Biochemist: Our target is HypC from Bacteroidales, a hydrogenase maturation protein, and the binder is a nanobody.

Target sequence: MCLAVPGKIISIDRSIPEMTMAKVDFGGILKNICIEWVDVKQGDYILAHAGIAISVVDEKEAEETLKDLKELQKCIS

Starting nanobody: QVQLVESGGGLVQAGGSLRLSCAASGFSGIFVDMGWYRQAPGKQRELVAAINIIDMPDYADFVKGRFTISRGNAKNTVYLQMNSLSVEDTAVYYCATVKKARGPKYDFDYWGQGTQVTVSS

This is the structural model for those sequences.
């Protein structure tokens, strides 16, 4: 896993027992991600695999990664 | 109550192999991250290997491909296959786990009592 886009937790839905879901922003792309296996709150950054959050990412590093990806997009457009 | 029991340690000659096992119990759900740490006399405890909920392994640099972490079929058992052992691998090896992943580094709540690995030349 050489490069992954961190996702920012926008909102958390706890309405389904034992299946906590979150709306997660991956650099402008919103996805529903299962966060049952991580200890997170709104605003935290995560890495996901196959719709499941698998780790929590340091905020500073996540924001730097997202900034770099946006700069790359400007250069190739 | 959560309990971790390590086994498989012992005395082995340099170049040899050992397989460590750790069984976790006392929780009806799944232990998310599991890992192995070691501590040699006079040194700090250090991460050897860890495995996450989707069975992706992570290894310390000193492992250099010699060790393999894996999770058992029941998901509450973790193994460490240790090959090409050297005297520098002599330490007490501890199993660790957590119910939910948190932070960018492995942060474990539950620890075993440890199993001794001794490598003779």
């Amino acid at each position: 896993m050489c490069l992954a886009v961190p996702g920012k937790i926008i909102s958390i839905d706890r309405s389904i027992p034992e299946m906590t879901m979150a709306k997660v922003d991956f650099g402008g792309i919103l996805k529903n991600i299962c966060i049952e296996w991580v200890d997170v709150k709104q605003g935290d950054y995560i890495l996901a695999h196959a719709g499941i959050a698998i780790s929590v990412v340091d905020e500073k590093e996540a924001e730097e990664t997202l900034k770099d990806l946006k700069e790359l997009q400007k250069c190739i457009s | 109550q959560v309990q971790l029991v390590e086994s498989g340690g012992g005395l082995v000659q340099a170049g040899g192999s050992l397989r460590l096992s750790c069984a976790a119990s006392g929780f009806s759900g799944i232990f998310v991250d599991m890992g192995w740490y070691r501590q040699a006399p006079g040194k700090q405890r250090e991460l050897v290997a860890a495995i996450n909920i989707i069975d992706m392994p992570d290894y310390a640099d000193f492992v250099k491909g010699r060790f393999t972490i894996s999770r058992g079929n029941a998901k509450n058992t973790v193994y460490l296959q240790m090959n090409s052992l050297s005297v520098e691998d002599t330490a007490v090896y501890y199993c660790a786990t957590v119910k939910k992943a948190r932070g960018p580094k492995y942060d474990f709540d539950y620890w075993g009592q440890g199993t001794q690995v001794t490598v003779s030349s």

Where do they meet?

Structural biologist: At target strand residues His49, Ile54, Val56 and Val57, and loop residues Glu36 through Asp39 and Asp58. Numbering is sequential along each chain, not an antibody scheme. All structures and outcomes here are predictions, with no measurements behind them.

Biochemist: The binder's CDR2 Ile54 rests against target His49 and Ile54. In CDR3, Arg102 grazes target Asp39 and Val56, and Gly103 just Val56. Does I54W+R102F+G103I cost us any binding?

Structural biologist: Yes, predicted binding falls below the start, and no reliable pose emerges. The added bulk may fit poorly.

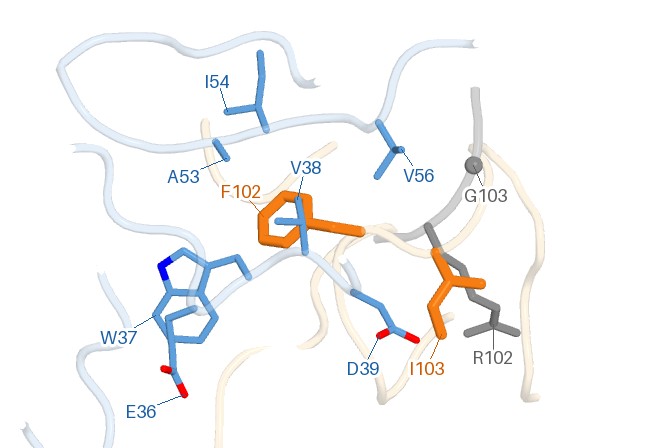
R102F+G103I overlaid on the earlier pose near target Asp39 and Val56, with old side chains gray, new ones orange and target residues blue. Dashes in these pictures mark polar contacts in a single prediction; the description keeps to bonds found in a majority of the models.

Biochemist: In CDR1, Ile30 brushes target Trp37 and Val32 leans on it. Does I30L+V32I+R102I affect binding?

Structural biologist: It seems to: modelled binding weakens, with no dependable placement. The indole may be sensitive to its neighbours' shape, though Arg102 changes too.

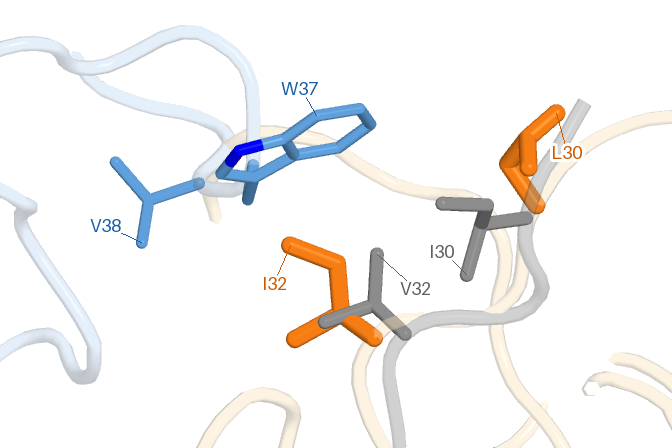
I30L+V32I overlaid on the earlier pose, beside target Trp37 and Val38.

Biochemist: How does binding shift with R102E+G103D, at those light contacts with target Asp39 and Val56?

Structural biologist: Downward, in the prediction. The pose is uncertain, but the new carboxylates could be repelled by the target's Asp39 and Asp58.

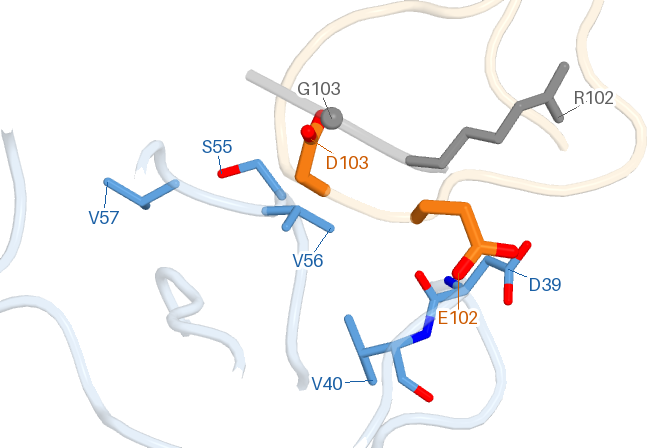
R102E+G103D overlaid on the earlier pose, near target Asp39, Val56 and Val57.

Biochemist: Binder Ile53 lies against target Ile54, and Ala101 makes backbone-to-backbone hydrogen bonds with target Trp37 and Asp39. Does I53G+A101Y+G103I weaken or strengthen the grip?

Structural biologist: It weakens the predicted grip and leaves the pose unsettled. Glycine removes a hydrophobic side chain, and tyrosine might crowd the backbone pairing.

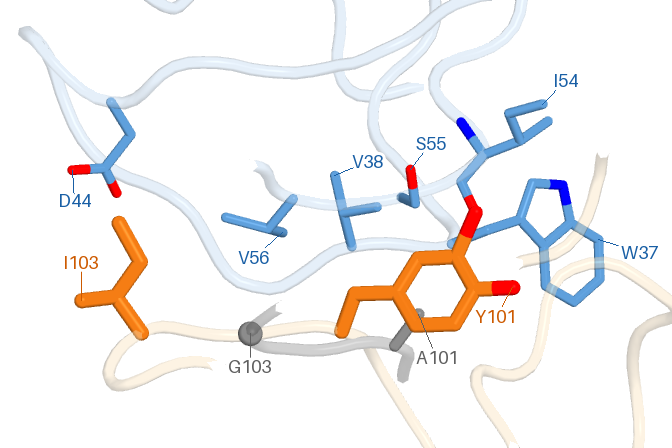
A101Y+G103I with target Trp37, Val38, Ile54 and Val56.

Biochemist: I53V+R102Y+G103I also alters the contacts with target Ile54, Asp39 and Val56. Good or bad for binding?

Structural biologist: Bad; computed binding drops, without a credible pose. Valine might not reach target Ile54, but either CDR3 substitution could be responsible.

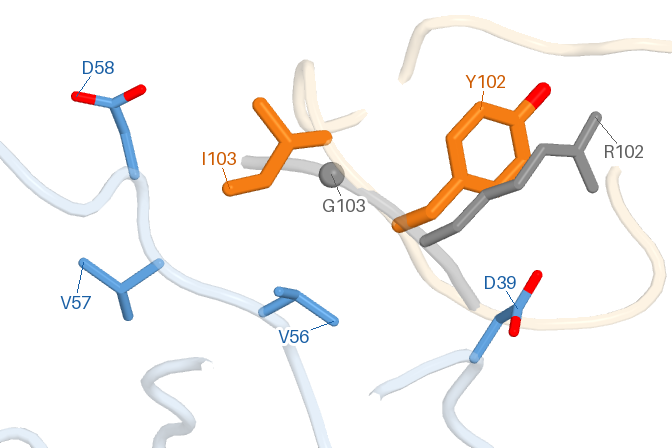
R102Y+G103I with target Asp39, Val56 and Asp58.

Biochemist: Binder Pro104 skims target Val56 and Asp58. What happens with V32M+R102H+P104W, which also changes a partner of target Trp37?

Structural biologist: Predicted binding gets weaker. With no trustworthy pose, I can only suspect that methionine or tryptophan needs too much room.

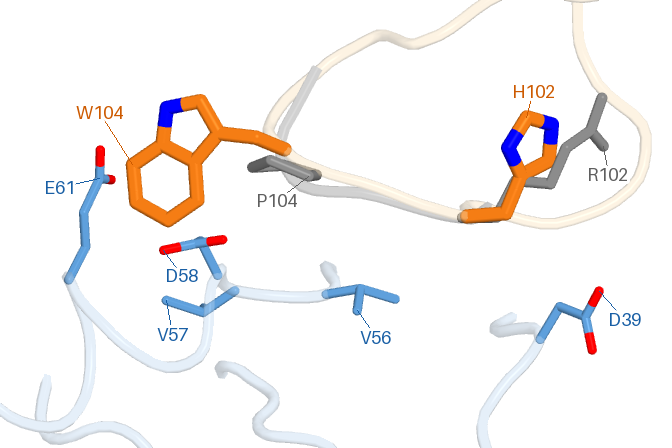
R102H+P104W with target Asp39, Val56 and Asp58.

Biochemist: The binder's CDR2 Met56 lightly touches target Met1 and Ile54. Does M56V+P104N cost us anything?

Structural biologist: No, predicted binding holds, and the start remains the running best. Neither new residue keeps a steady target contact, suggesting both positions are peripheral.

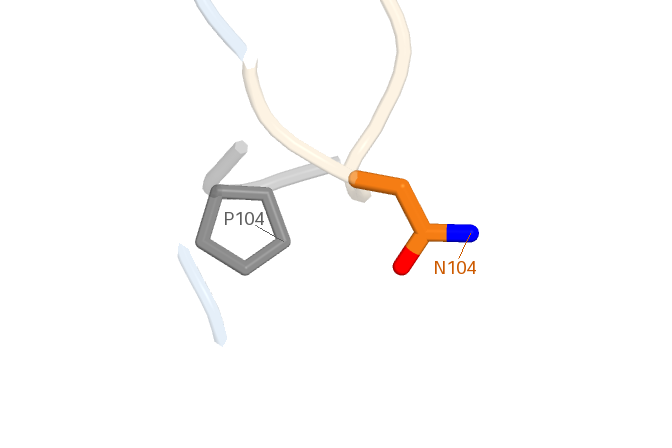
P104N with the old binder overlaid on the new pose and no target residue close enough to draw.

Biochemist: Binder Asn52 grazes target Ile54. Lys100, in CDR3, hydrogen-bonds to the target's Glu36 backbone and lies along Trp37 and Val38. Does N52G+K100M affect binding?

Structural biologist: Apparently: predicted binding weakens, with no clear pose. Methionine is long like lysine but lacks its hydrogen-bonding amine, while glycine may loosen CDR2.

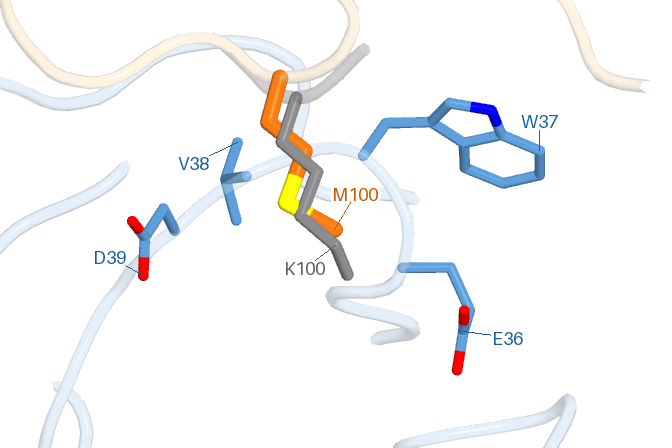
K100M with target Glu36 through Asp39.

Biochemist: How does binding shift with N52Y+I54L+P104H, where the old residues meet target His49, Ile54, Val56 and Asp58?

Structural biologist: It shifts downward in the model, and the placement is unreliable. An added ring and altered branching might spoil the fit of CDR2.

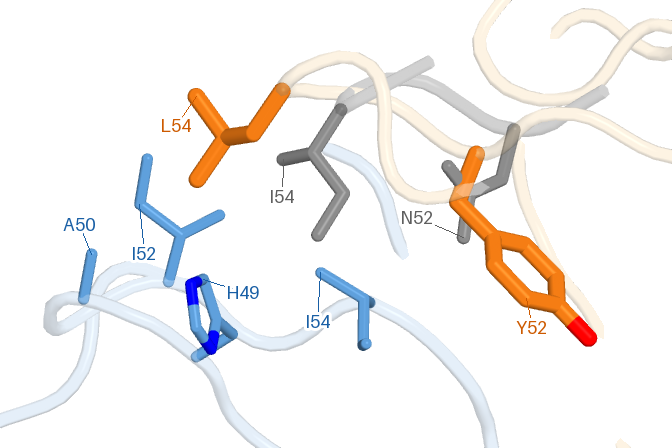
N52Y+I54L with target His49 and Ile54.

Biochemist: Does K100G+P104Y, replacing the lysine along target Trp37 and the proline near target Asp58, loosen or tighten the grip?

Structural biologist: The expected grip loosens, and no convincing pose appears. A plausible reason is that glycine offers neither lysine's packing nor its amine.

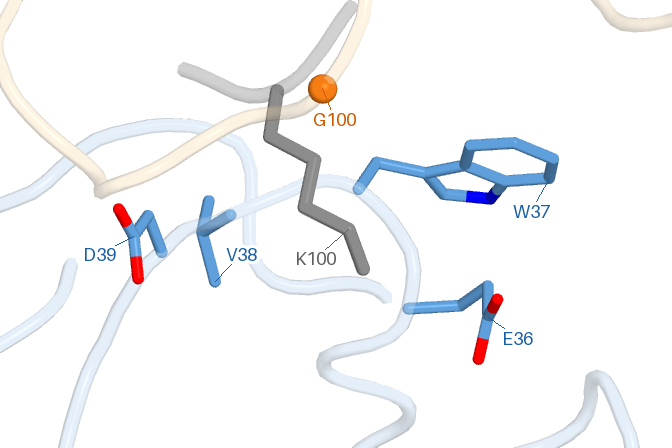
K100G overlaid on the earlier pose, beside target Glu36 through Asp39.

Biochemist: V32P+M56I+G103R changes the valine on target Trp37, the methionine near target Ile54 and the glycine grazing target Val56. Good or bad?

Structural biologist: Good: predicted affinity rises greatly, making this mutant the running best. Pro32 still sits against target Trp37, while Ile56 has no lasting contact. Arg103 stretches over target Val56, Val57 and Asp58, forming a salt bridge with Asp58, and Lys100 gains packing against target Asp39. The wider contact may help, as may proline stiffening CDR1, but their contributions aren't separated.

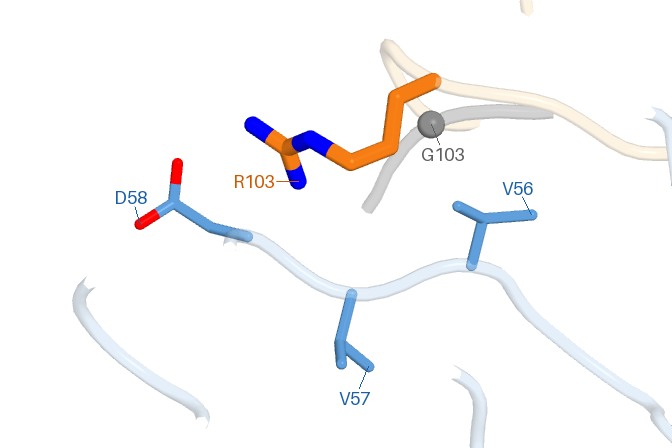
G103R with target Val56, Val57 and Asp58.

Biochemist: From there, what happens with A101N+R102G+R103Q, replacing the backbone-paired alanine, its lightly engaged neighbour and the salt-bridging arginine?

Structural biologist: Modelled binding gets far weaker. Asn101 keeps the backbone pairing and adds a hydrogen bond to the target's Ile54 backbone. But the pose shifts, and binder Ile53 loses its packing there. Gln103 lies against only target Val56, which Gly102 merely brushes. The extra hydrogen bond apparently cannot repay those losses.

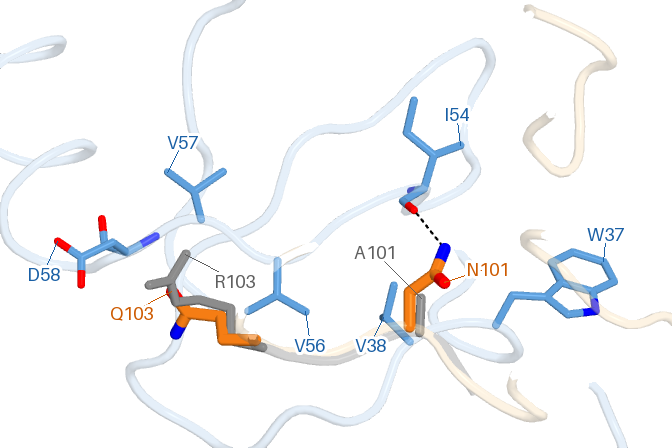
A101N+R103Q with target Trp37, Ile54, Val56 and Asp58.

Biochemist: In the running best, Arg103 spans target Val56 through Asp58, while Pro104 and Lys105 have no stable contacts. Does R103A+P104R+K105P cost us binding?

Structural biologist: Yes, predicted binding declines. Ala103 reaches only target Val56, and neither Arg104 nor Pro105 engages steadily. An arginine one position along seems no replacement for the lost contacts.

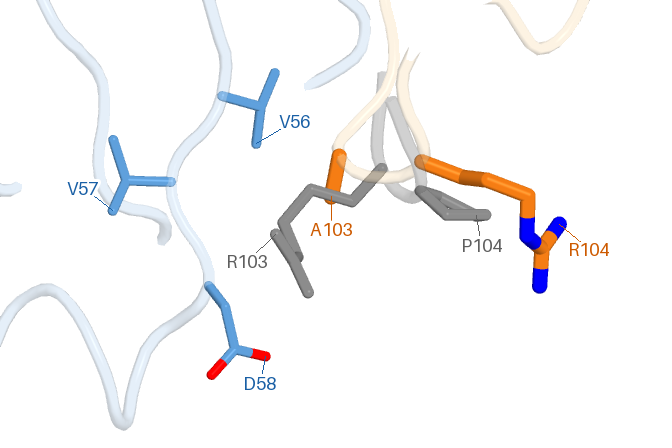
R103A+P104R with target Val56, Val57 and Asp58.

Biochemist: Binder Pro32 rests on target Trp37, and Asp33 has no regular target partner. Does P32A+D33Y+R103A affect binding?

Structural biologist: It doesn't appear to in the prediction, so the running best stands. Ala32 keeps the Trp37 contact, and Ala103 again meets only target Val56. However, Tyr33 hydrogen-bonds to the target's Ile54 backbone, and binder Ile30 gains a backbone hydrogen bond to target Trp37. These additions may offset losing the arginine.

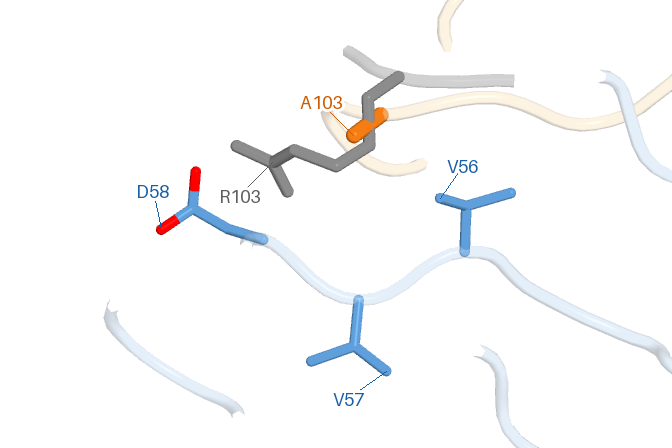
R103A with target Val56, Val57 and Asp58.

Biochemist: How does binding shift with I56M+R103Y, replacing the disengaged isoleucine and the arginine paired with target Asp58?

Structural biologist: Upward, by prediction, and this becomes the running best. The restored Met56 makes no steady contact. Tyr103 covers target Val56, Val57 and Asp58 without a salt bridge. That suggests covering this partly hydrophobic patch matters more than charge, although the substitutions come together.

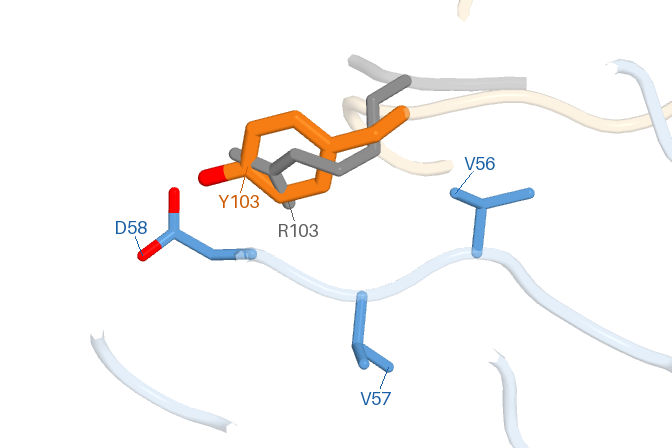
R103Y with target Val56, Val57 and Asp58.

Biochemist: Binder Lys100 now also forms a salt bridge with target Glu36, and Pro32 stays on target Trp37. Does P32Y+K100L weaken or strengthen the grip?

Structural biologist: It greatly weakens the computed grip, leaving no reliable pose. Leucine cannot make lysine's polar bonds, and tyrosine may be too large beside Trp37.

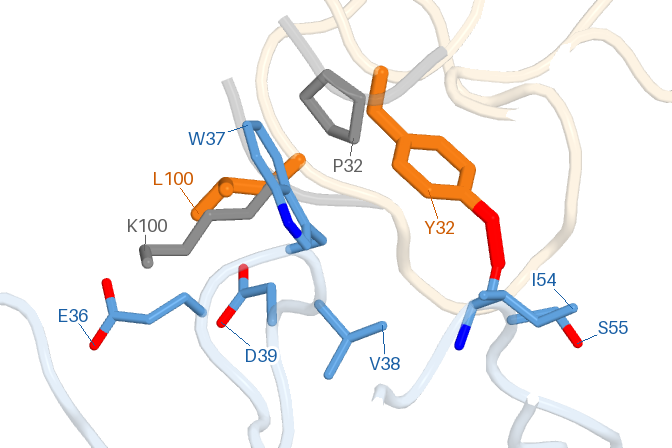
P32Y+K100L with target Glu36 through Asp39 and Ile54.

Biochemist: P32L+K100S+R102K changes those same positions, plus the arginine grazing target Asp39 and Val56. Good or bad?

Structural biologist: Bad; predicted binding drops sharply, and the placement is uncertain. Serine probably lacks the reach and charge of Lys100, and a lysine at 102 brings no apparent rescue.

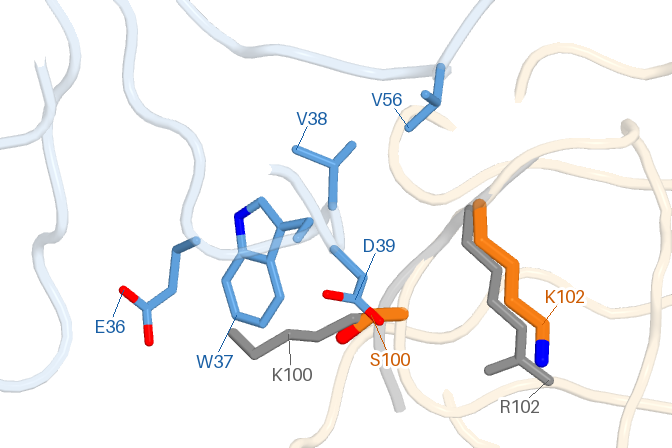
K100S+R102K with target Glu36 through Asp39 and Val56.

Biochemist: What happens with K100E+Y103N, replacing the lysine paired with target Glu36 and the ring over target Val56 through Asp58?

Structural biologist: Expected binding gets much weaker, with no settled pose. Glutamate would probably be repelled by the acidic loop, and asparagine offers less packing surface than tyrosine.

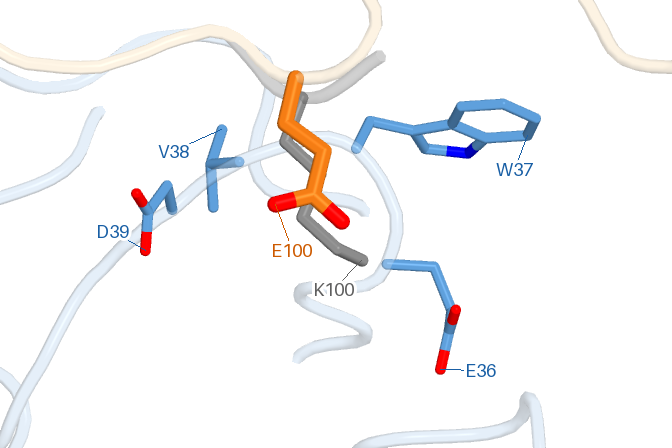
K100E with target Glu36 through Asp39.

Biochemist: Which design ranks best overall?

Structural biologist: The one carrying V32P+G103Y relative to the start. Its predicted binding is far better than the start's, with moderate confidence in the modelled interface.

Its sequence is: QVQLVESGGGLVQAGGSLRLSCAASGFSGIFPDMGWYRQAPGKQRELVAAINIIDMPDYADFVKGRFTISRGNAKNTVYLQMNSLSVEDTAVYYCATVKKARYPKYDFDYWGQGTQVTVSS

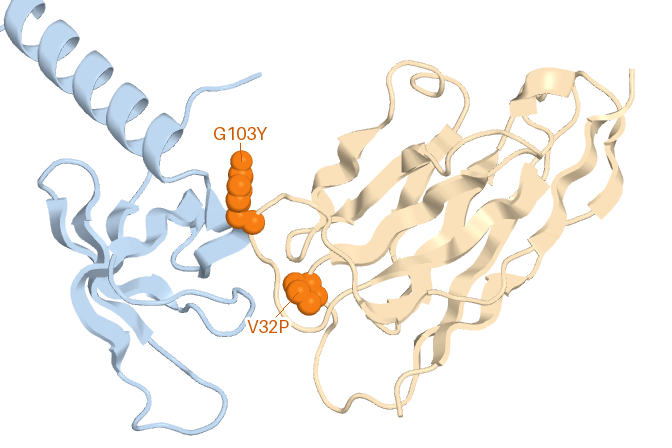
The whole final complex, with the target pale blue, the binder pale orange and the side chains changed by V32P+G103Y as orange spheres.

Biochemist: So what does this target want from a binder?

Structural biologist: The predictions favor a CDR3 that holds the target's acidic loop. Lys100 supplies a long chain for packing and a positive tip for target Glu36, while Ala101 pairs its backbone with target Trp37 and Asp39. At 103, they favor a side chain that covers target Val56 through Asp58: tyrosine in the best design, or arginine.

Elsewhere they favor compact nonpolar packing, with Pro32 on target Trp37, binder Ile53 on target Trp37 and Ile54, and binder Ile54 on target His49 and Ile54. Binder positions 56 and 104 seem to contribute little.

They argue against replacing Lys100, putting acidic residues at 100, 102 or 103, enlarging residue 32, or disturbing the binder's Ile53 and Ile54. Every mutant combines substitutions, so each of these preferences remains an inference.